# Side-chain swaps in a minibinder against Protein ApaG

The site on Protein ApaG posed a problem of mixed chemistry: a binder had to cover β-strands and neighbouring loops where aromatic and aliphatic side chains lie among charged ones. The starting design was a helical minibinder of 72 residues.

Target sequence: MKEFFQHAATTDGVTVRVAVNYLPEQSHPDAGKWFWVYHIRIENASHEPLRLRTRHWRITDGRGVVSHVDGEGVVGEQPLLAPGQSHDYVSGCPLTTPFGSMEGFYTFERADGEPAEVRIPFFPLAAPETAEGRSPR

Starting binder: SMEKDFQFFEKNYKKLMAVAPEEDKEEVRKLREKIVKAFKNGDQELFNKLWNKFIKLMALILIKEGLFIPVS

Structure prediction before any mutation:
């Protein structure tokens, strides 16, 4: 399974794993549009229950432009992860460049109501060379 | 684990089939058959390849149907 998830980060016994793939069928390089899908697994190996409340992304495109996305939950859910439990979801990211990156964090809520910040690993968004829009003008 | 991966797959397969257009269902069903076989054979490398294919197919169907939630 480690080869499927190429990116991981652990914060206080909570591991976030990411698998990312370029999606050519949803990409239109000649029109400046590139799209990736990513699969995230969050593993709670701590001894306390944690409820995912918010997500916070820092997205950098190939021109160095930074965008932030902050929201409640993931794919419409705020899952409760008991000790030893995992949660998986799938989402995606559009860019107007063939390269970029994502990183960020989740905020979880502990049983006592206090926040717990959990890192999301940095991962590149890279289109294959054939999809970079290298055609003549 | 492979068992947890398969449980996640089955959950998403059921959700996808509940919303997929009829013209897409046979492709999804055929892919499930291959994934189940790879799982039963313990073929981790093939299972991972087919899983990536399923994730991409699911995303394409959900995008077409207006149900995909990006940047989550």
């Amino acid at each position: 399974m480690k080869e499927f998830f190429q990116h991981a980060a652990t914060t206080d016994g909570v591991t976030v794993r990411v698998a990312v793939n370029y999606l050519p069928e949803q990409s239109h390089p000649d029109a400046g549009k590139w799209f990736w899908v990513y699969h995230i697994r969050i593993e709670n190996a701590s001894h306390e229950p944690l409820r995912l409340r918010t997500r916070h992304w820092r997205i950098t495109d190939g021109r160095g432009v930074v965008s932030h996305v902050d929201g409640e939950g993931v794919v419409g859910e705020q899952p409760l992860l008991a000790p030893g439990q995992s949660h998986d979801y799938v989402s995606g990211c559009p860019l107007t460049t063939p390269f970029g990156s994502m990183e960020g964090f989740y905020t979880f809520e502990r049983a006592d109501g206090e926040p717990a910040e959990v890192r999301i690993p940095f991962f590149p968004l890279a289109a294959p060379e054939t999809a970079e829009g290298r055609s003549p003008r | 684990s492979m068992e947890k991966d398969f449980q996640f797959f089955e959950k998403n397969y059921k959700k996808l089939m509940a919303v997929a257009p009829e013209e897409d269902k046979e492709e999804v069903r055929k892919l499930r058959e291959k994934i189940v076989k790879a799982f039963k054979n313990g073929d981790q490398e093939l299972f991972n390849k087919l899983w990536n294919k399923f994730i991409k197919l699911m995303a394409l169907i959900l995008i077409k149907e207006g149900l995909f939630i990006p940047v989550s």

All structures and binding effects here were model predictions, and experiments might show otherwise.

## Step 1: Asn52 to Thr

For binding the target, Asn52 to Thr in binder helix 3 was predicted to be beneficial. Asparagine had rested against target Phe4 and hydrogen-bonded to target Asn21, whereas threonine only grazed both. The contacts did not explain the gain. Thr52 was carried forward.

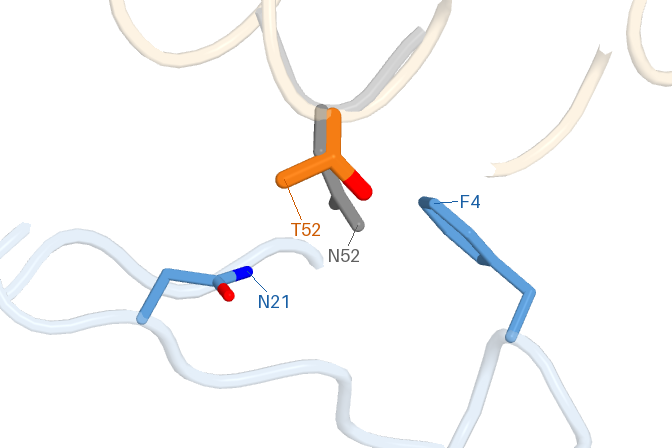
Asn52 to Thr beside target Phe4 and Asn21, with the old side chain gray, the new one orange and target residues blue. Dashes in these pictures mark polar contacts in a single prediction; the discussion ignores those that don't recur across predictions.

## Step 2: Lys56 to His

With Lys56 to His in helix 3, binding was expected to increase relative to the running best. Histidine kept contact with target Leu23 but gave up Asn21 and a hydrogen bond to the Tyr22 backbone. Elsewhere, binder Phe8 reached target Tyr89, and binder Lys11 and Lys15 formed salt bridges with target Glu77, so the benefit may have been indirect. His56 was kept.

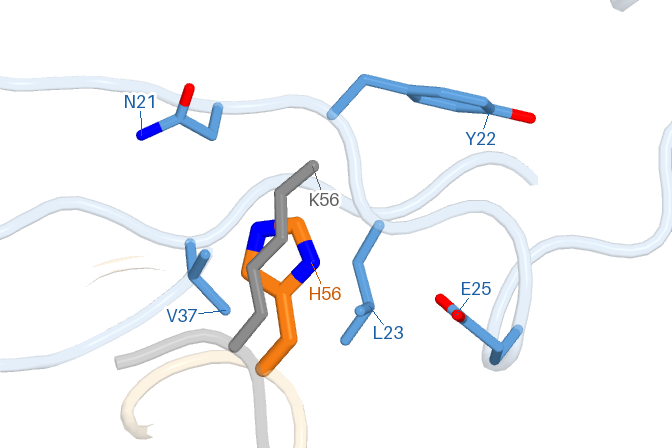
Lys56 to His near target Asn21, Tyr22 and Leu23.

## Step 3: Asp5 to Phe, Asn48 to Leu, His56 to Tyr

Incorporating Asp5 to Phe, Asn48 to Leu and His56 to Tyr left predicted affinity about the same. In helix 1, Phe5 traded a salt bridge to target Arg41 for packing against target Met1, Phe4, Phe5, His39 and Arg41. In helix 3, Leu48 added target Met1, while Tyr56 added target Asn21, Val37 and a bond to the Tyr22 backbone. Broader packing may merely have offset the lost charge pair. None was kept.

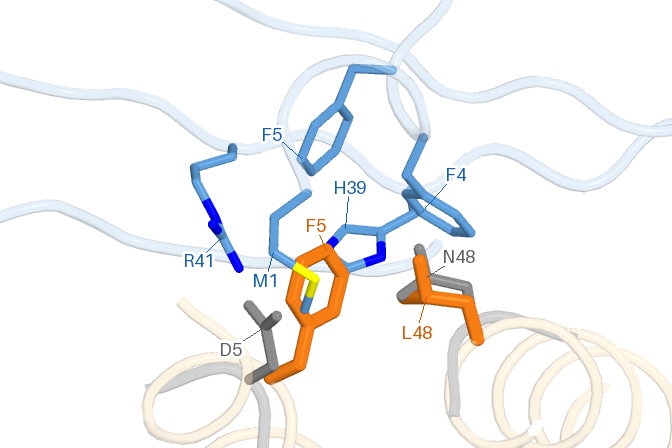
Asp5 to Phe and Asn48 to Leu near target Met1, Phe4 and Arg41.

## Step 4: Asn12 to Leu

According to the prediction, the Asn12 to Leu variant bound far worse than the running best. Asparagine in helix 1 had no steady target partner, and leucine only brushed target Val90. Binder Lys11 lost its salt bridge to target Glu77, and binder Leu60 left target Gln26. Leucine perhaps lacked room to settle in these surroundings, and the swap was dropped.

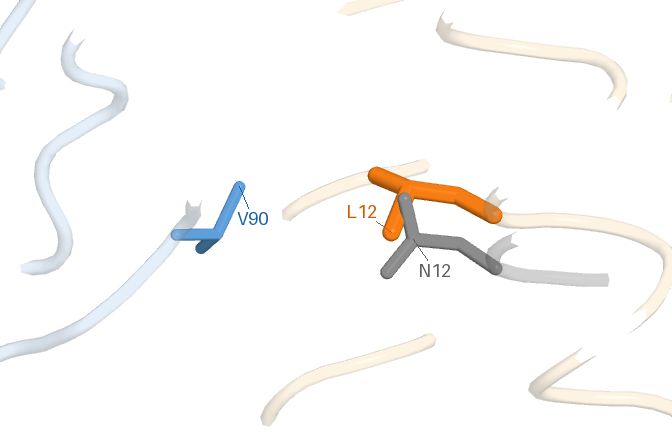
Asn12 to Leu beside target Val90.

## Step 5: Ile55 to Trp

For modelled binding, Ile55 to Trp in helix 3 was detrimental. Isoleucine had sat against target Val37 and Val90; the indole left Val37 and reached Phe4 and His39. Binder Phe8 lost target Tyr89 and Val90, and the binder's Lys11 salt bridge disappeared, suggesting that the bulk displaced helix 1. Ile55 stayed.

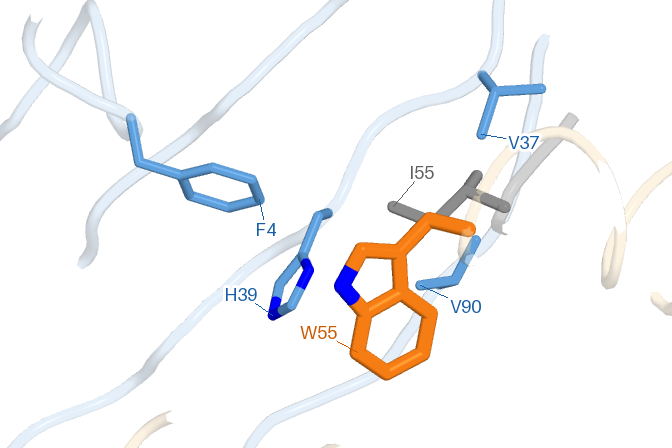
Ile55 to Trp among target Phe4, Val37, His39 and Val90.

## Step 6: Trp51 to Leu

With Trp51 to Leu in helix 3, binding was expected to stay level with the running best. Leucine retained target Phe4 but lost the indole's packing and hydrogen bond with target His39. Binder Ile55 picked up that histidine, possibly compensating. The running best was unchanged.

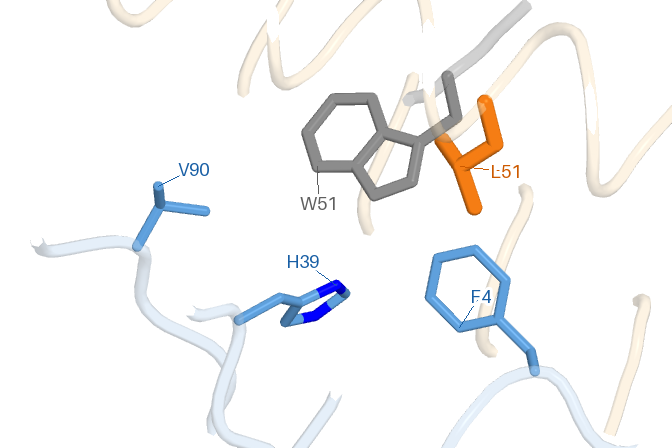
Trp51 to Leu near target Phe4, His39 and Val90.

## Step 7: Asp5 to Ser

Introducing Asp5 to Ser did not appreciably alter computed affinity. A hydrogen bond replaced the salt bridge to target Arg41, and contact with target Met1 disappeared. A neutral polar partner apparently sufficed for the arginine, but Asp5 stayed.

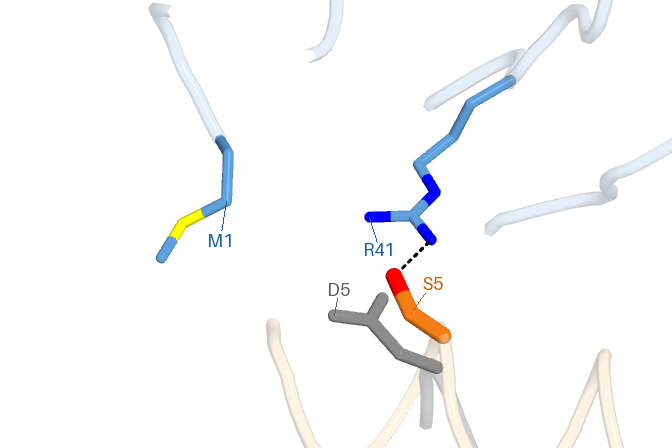
Asp5 to Ser beside target Met1 and Arg41.

## Step 8: Phe8 to Gly, Asn12 to Leu, Trp51 to Leu

The variant combining Phe8 to Gly, Asn12 to Leu and Trp51 to Leu was predicted to bind better than the running best. Leu12 took over target His39, Asp88, Tyr89 and Val90, the patch that binder Phe8 had covered. Gly8 only grazed target Asp88, and Leu51 held target Phe4.

Alone, Leu12 had fared far worse and Leu51 had been neutral, so removing the phenyl ring plausibly made room for Leu12. Gly8 was never tried alone, however, and the gain belonged to the combination. All three swaps were carried forward.

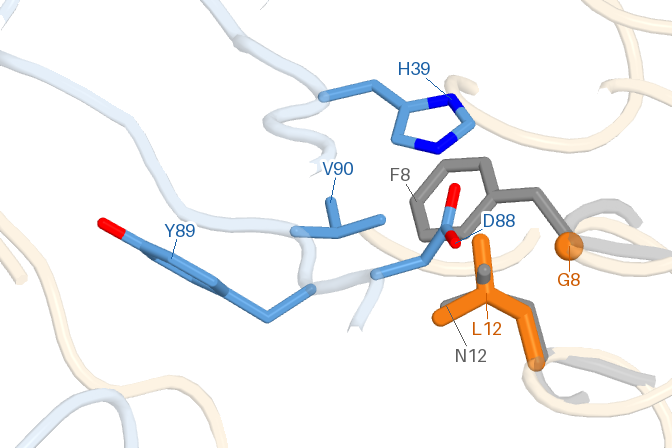
Phe8 to Gly and Asn12 to Leu at target His39, Asp88, Tyr89 and Val90, with the old binder laid onto the new pose.

## Step 9: Met58 to Trp

As far as predicted binding went, Met58 to Trp in helix 3 was neutral. Tryptophan leaned on target Val90, which methionine had hardly reached, but binder Leu12 and Ile55 already covered that valine. Met58 stayed.

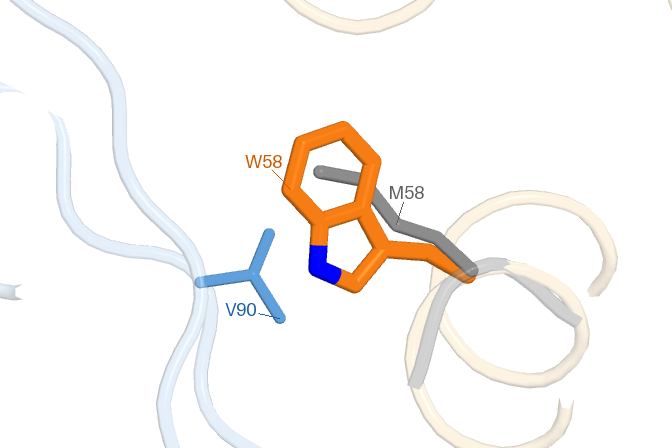
Met58 to Trp beside target Val90.

## Step 10: Lys4 to Arg

After Lys4 to Arg in helix 1, binding was expected to remain level. The backbone hydrogen bond to target Arg41 persisted, and arginine added bonds to target Ser86 and the Gly84 backbone. These perhaps did little more than replace bonds to water. Lys4 was retained.

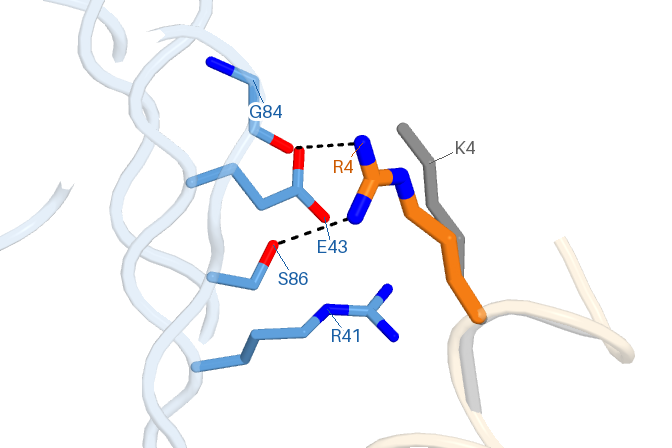
Lys4 to Arg near target Arg41, Gly84 and Ser86.

## Step 11: Thr52 to Ser, Met58 to Gln, Ser72 to Gln

Incorporating Thr52 to Ser, Met58 to Gln and Ser72 to Gln left modelled affinity essentially unaltered. Ser52 still skimmed target Phe4 and Asn21, and Gln58 met target Val90. At the end of the binder's tail, Gln72 exchanged packing against target Val74 for Ser91 while preserving backbone bonds to target Tyr38, Trp57, Tyr89 and Ser91, which may explain the tolerance. None was adopted.

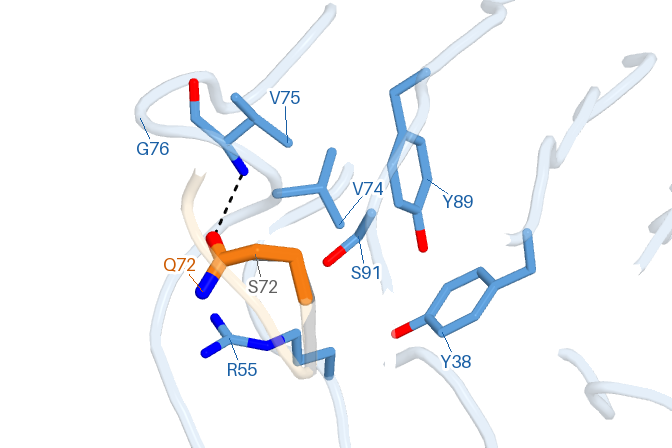
Ser72 to Gln near target Arg55, Val74, Val75 and Ser91.

## Step 12: Thr52 to Phe

In the prediction, the Thr52 to Phe variant bound much like the running best. The ring made fuller contact with target Phe4 and Asn21, yet packing here seemed to matter little. Thr52 stayed.

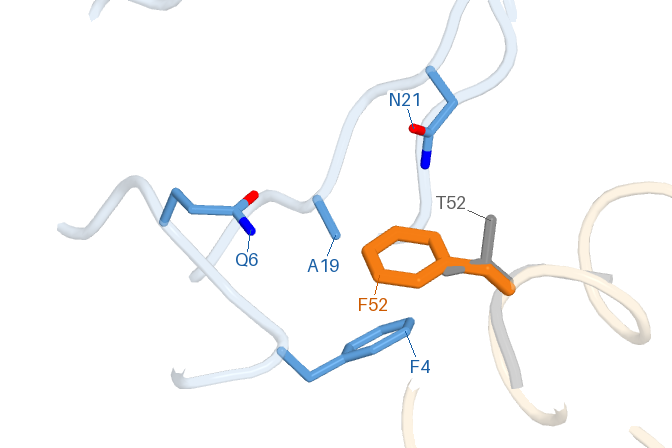
Thr52 to Phe beside target Phe4 and Asn21.

## Step 13: Val71 to Met

For computed binding, Val71 to Met in the tail was neutral. Methionine left target Trp57 and reached Ile59 and Pro94, while backbone bonds to target Arg55, Ser91 and Gly92 held. One set of nonpolar contacts apparently substituted for another, and Val71 remained.

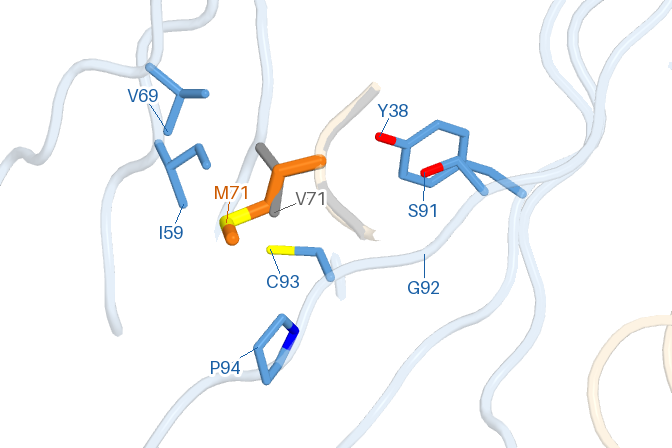
Val71 to Met among target Ile59, Val69, Cys93 and Pro94.

## Step 14: Lys4 to Gly, Asp5 to Tyr, Gly8 to Tyr

With Lys4 to Gly, Asp5 to Tyr and Gly8 to Tyr, binding was expected to fall sharply below the running best. Binder positions 4 and 5 both lost target Arg41, with Tyr5 lying against target Met1 and Phe5 instead. Tyr8 occupied target His39 and Asp88, which binder Leu12 lost. This fitted competition between positions 8 and 12, although no single swap could be blamed. All were discarded.

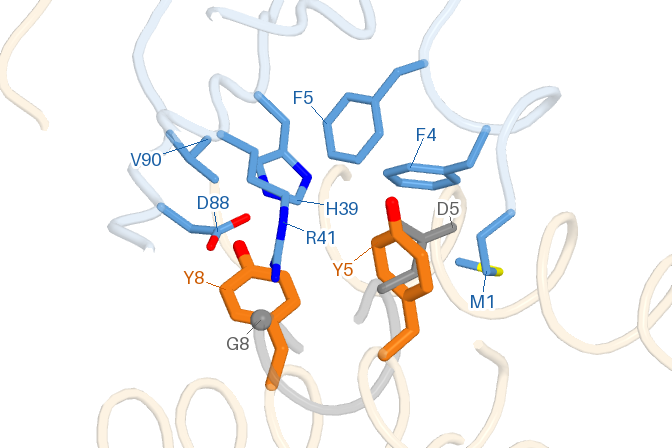
Asp5 to Tyr and Gly8 to Tyr near target Phe5, His39, Arg41 and Asp88.

## Step 15: Val71 to Ile

Introducing Val71 to Ile made no real difference to predicted affinity. Isoleucine preserved valine's contacts and backbone bonds while adding target Ile59 and Pro94. Valine seemingly supplied enough nonpolar surface already, and it stayed.

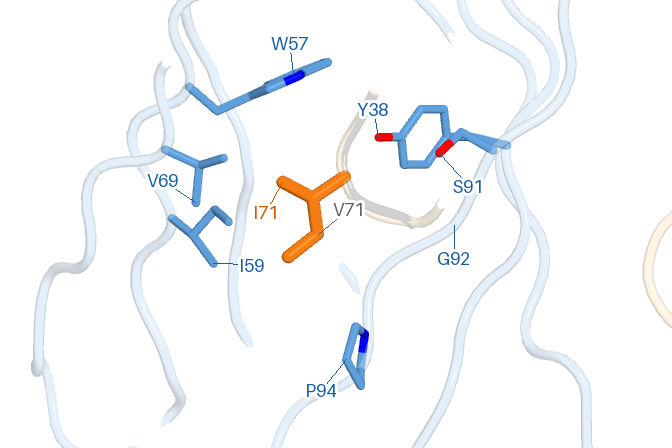
Val71 to Ile among target Trp57, Ile59, Val69 and Pro94.

## Step 16: Phe68 to Ile

As modelled, the Phe68 to Ile variant bound about as well as the running best. This tail ring had covered target Phe35, Ser91 and Gly92, whereas isoleucine only brushed Ser91. Binder Ile63 gained contact with target Phe35, possibly making up the loss. Phe68 was retained.

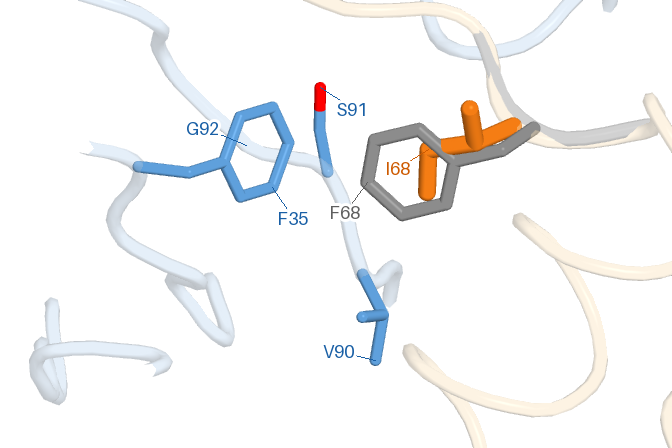
Phe68 to Ile near target Phe35, Ser91 and Gly92.

## Step 17: Leu12 to Trp, Val71 to Leu, Ser72 to Trp

Together, Leu12 to Trp, Val71 to Leu and Ser72 to Trp were strongly detrimental to predicted binding. Trp72 took target Val69 and Cys93 from binder position 71, Leu71 touched only target Pro94, and most of the tail's backbone bonds vanished. Trp12 lost target His39, and helix 1 lost polar links to target Arg41, Glu77 and Ser86. Either disturbance could have contributed, and none of the swaps was kept.

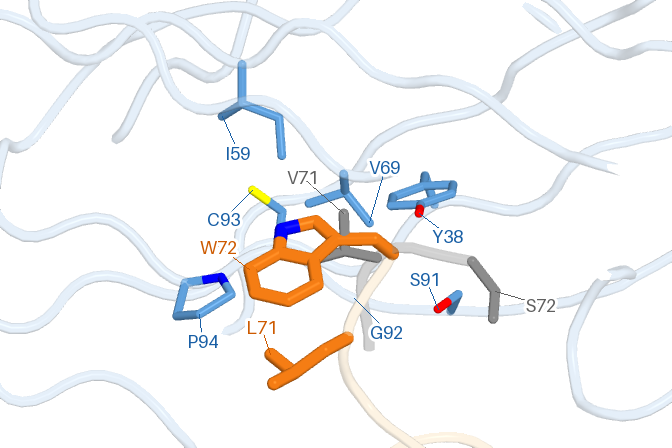
Ser72 to Trp and Val71 to Leu near target Ile59, Val69, Cys93 and Pro94.

## Step 18: Ile69 to Gln

With Ile69 to Gln in the tail, binding was expected to match the running best. Glutamine preserved both the packing against target Val75 and the backbone bond to target Ser91, suggesting that a fully nonpolar side chain was unnecessary. Ile69 stayed.

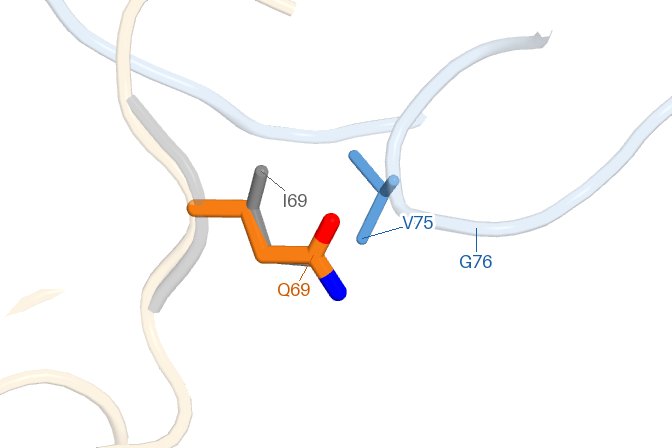
Ile69 to Gln beside target Val75 and Gly76.

## The overall best design

The step 8 variant finished best and was predicted to bind far better than the start, with a confidently modelled interface. It carried Gly8, Leu12, Leu51, Thr52 and His56.

Final binder: SMEKDFQGFEKLYKKLMAVAPEEDKEEVRKLREKIVKAFKNGDQELFNKLLTKFIHLMALILIKEGLFIPVS

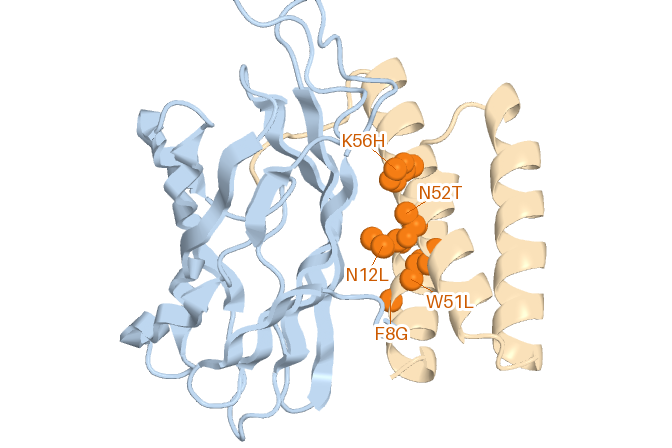
The final complex, with the target pale blue, the binder pale orange and side chains that differ from the start as orange spheres.

## What ApaG wanted from a binder

The predictions favored medium-sized aliphatic side chains over target His39 and Val90: isoleucine at binder position 55, and leucine at 12 when accompanied by Gly8 and Leu51. They also preferred Thr52 to asparagine and His56 to lysine. Around this patch, binder Lys4, Asp5, Lys11 and Lys15 supplied polar links to target Arg41, Ser86 and Glu77, although serine served equally at position 5.

In the tail, the favored designs preserved backbone hydrogen bonds from binder positions 69, 71 and 72 to the region around target Ser91. Valine, isoleucine or methionine suited 71, and serine or glutamine suited 72. Extra contacts at binder positions 4, 52, 58 and 71 brought no predicted gain. The features to avoid were tryptophan at 55, an aromatic ring at 8 alongside Leu12, and bulky combinations that cost the tail its backbone bonds or helix 1 its polar partners.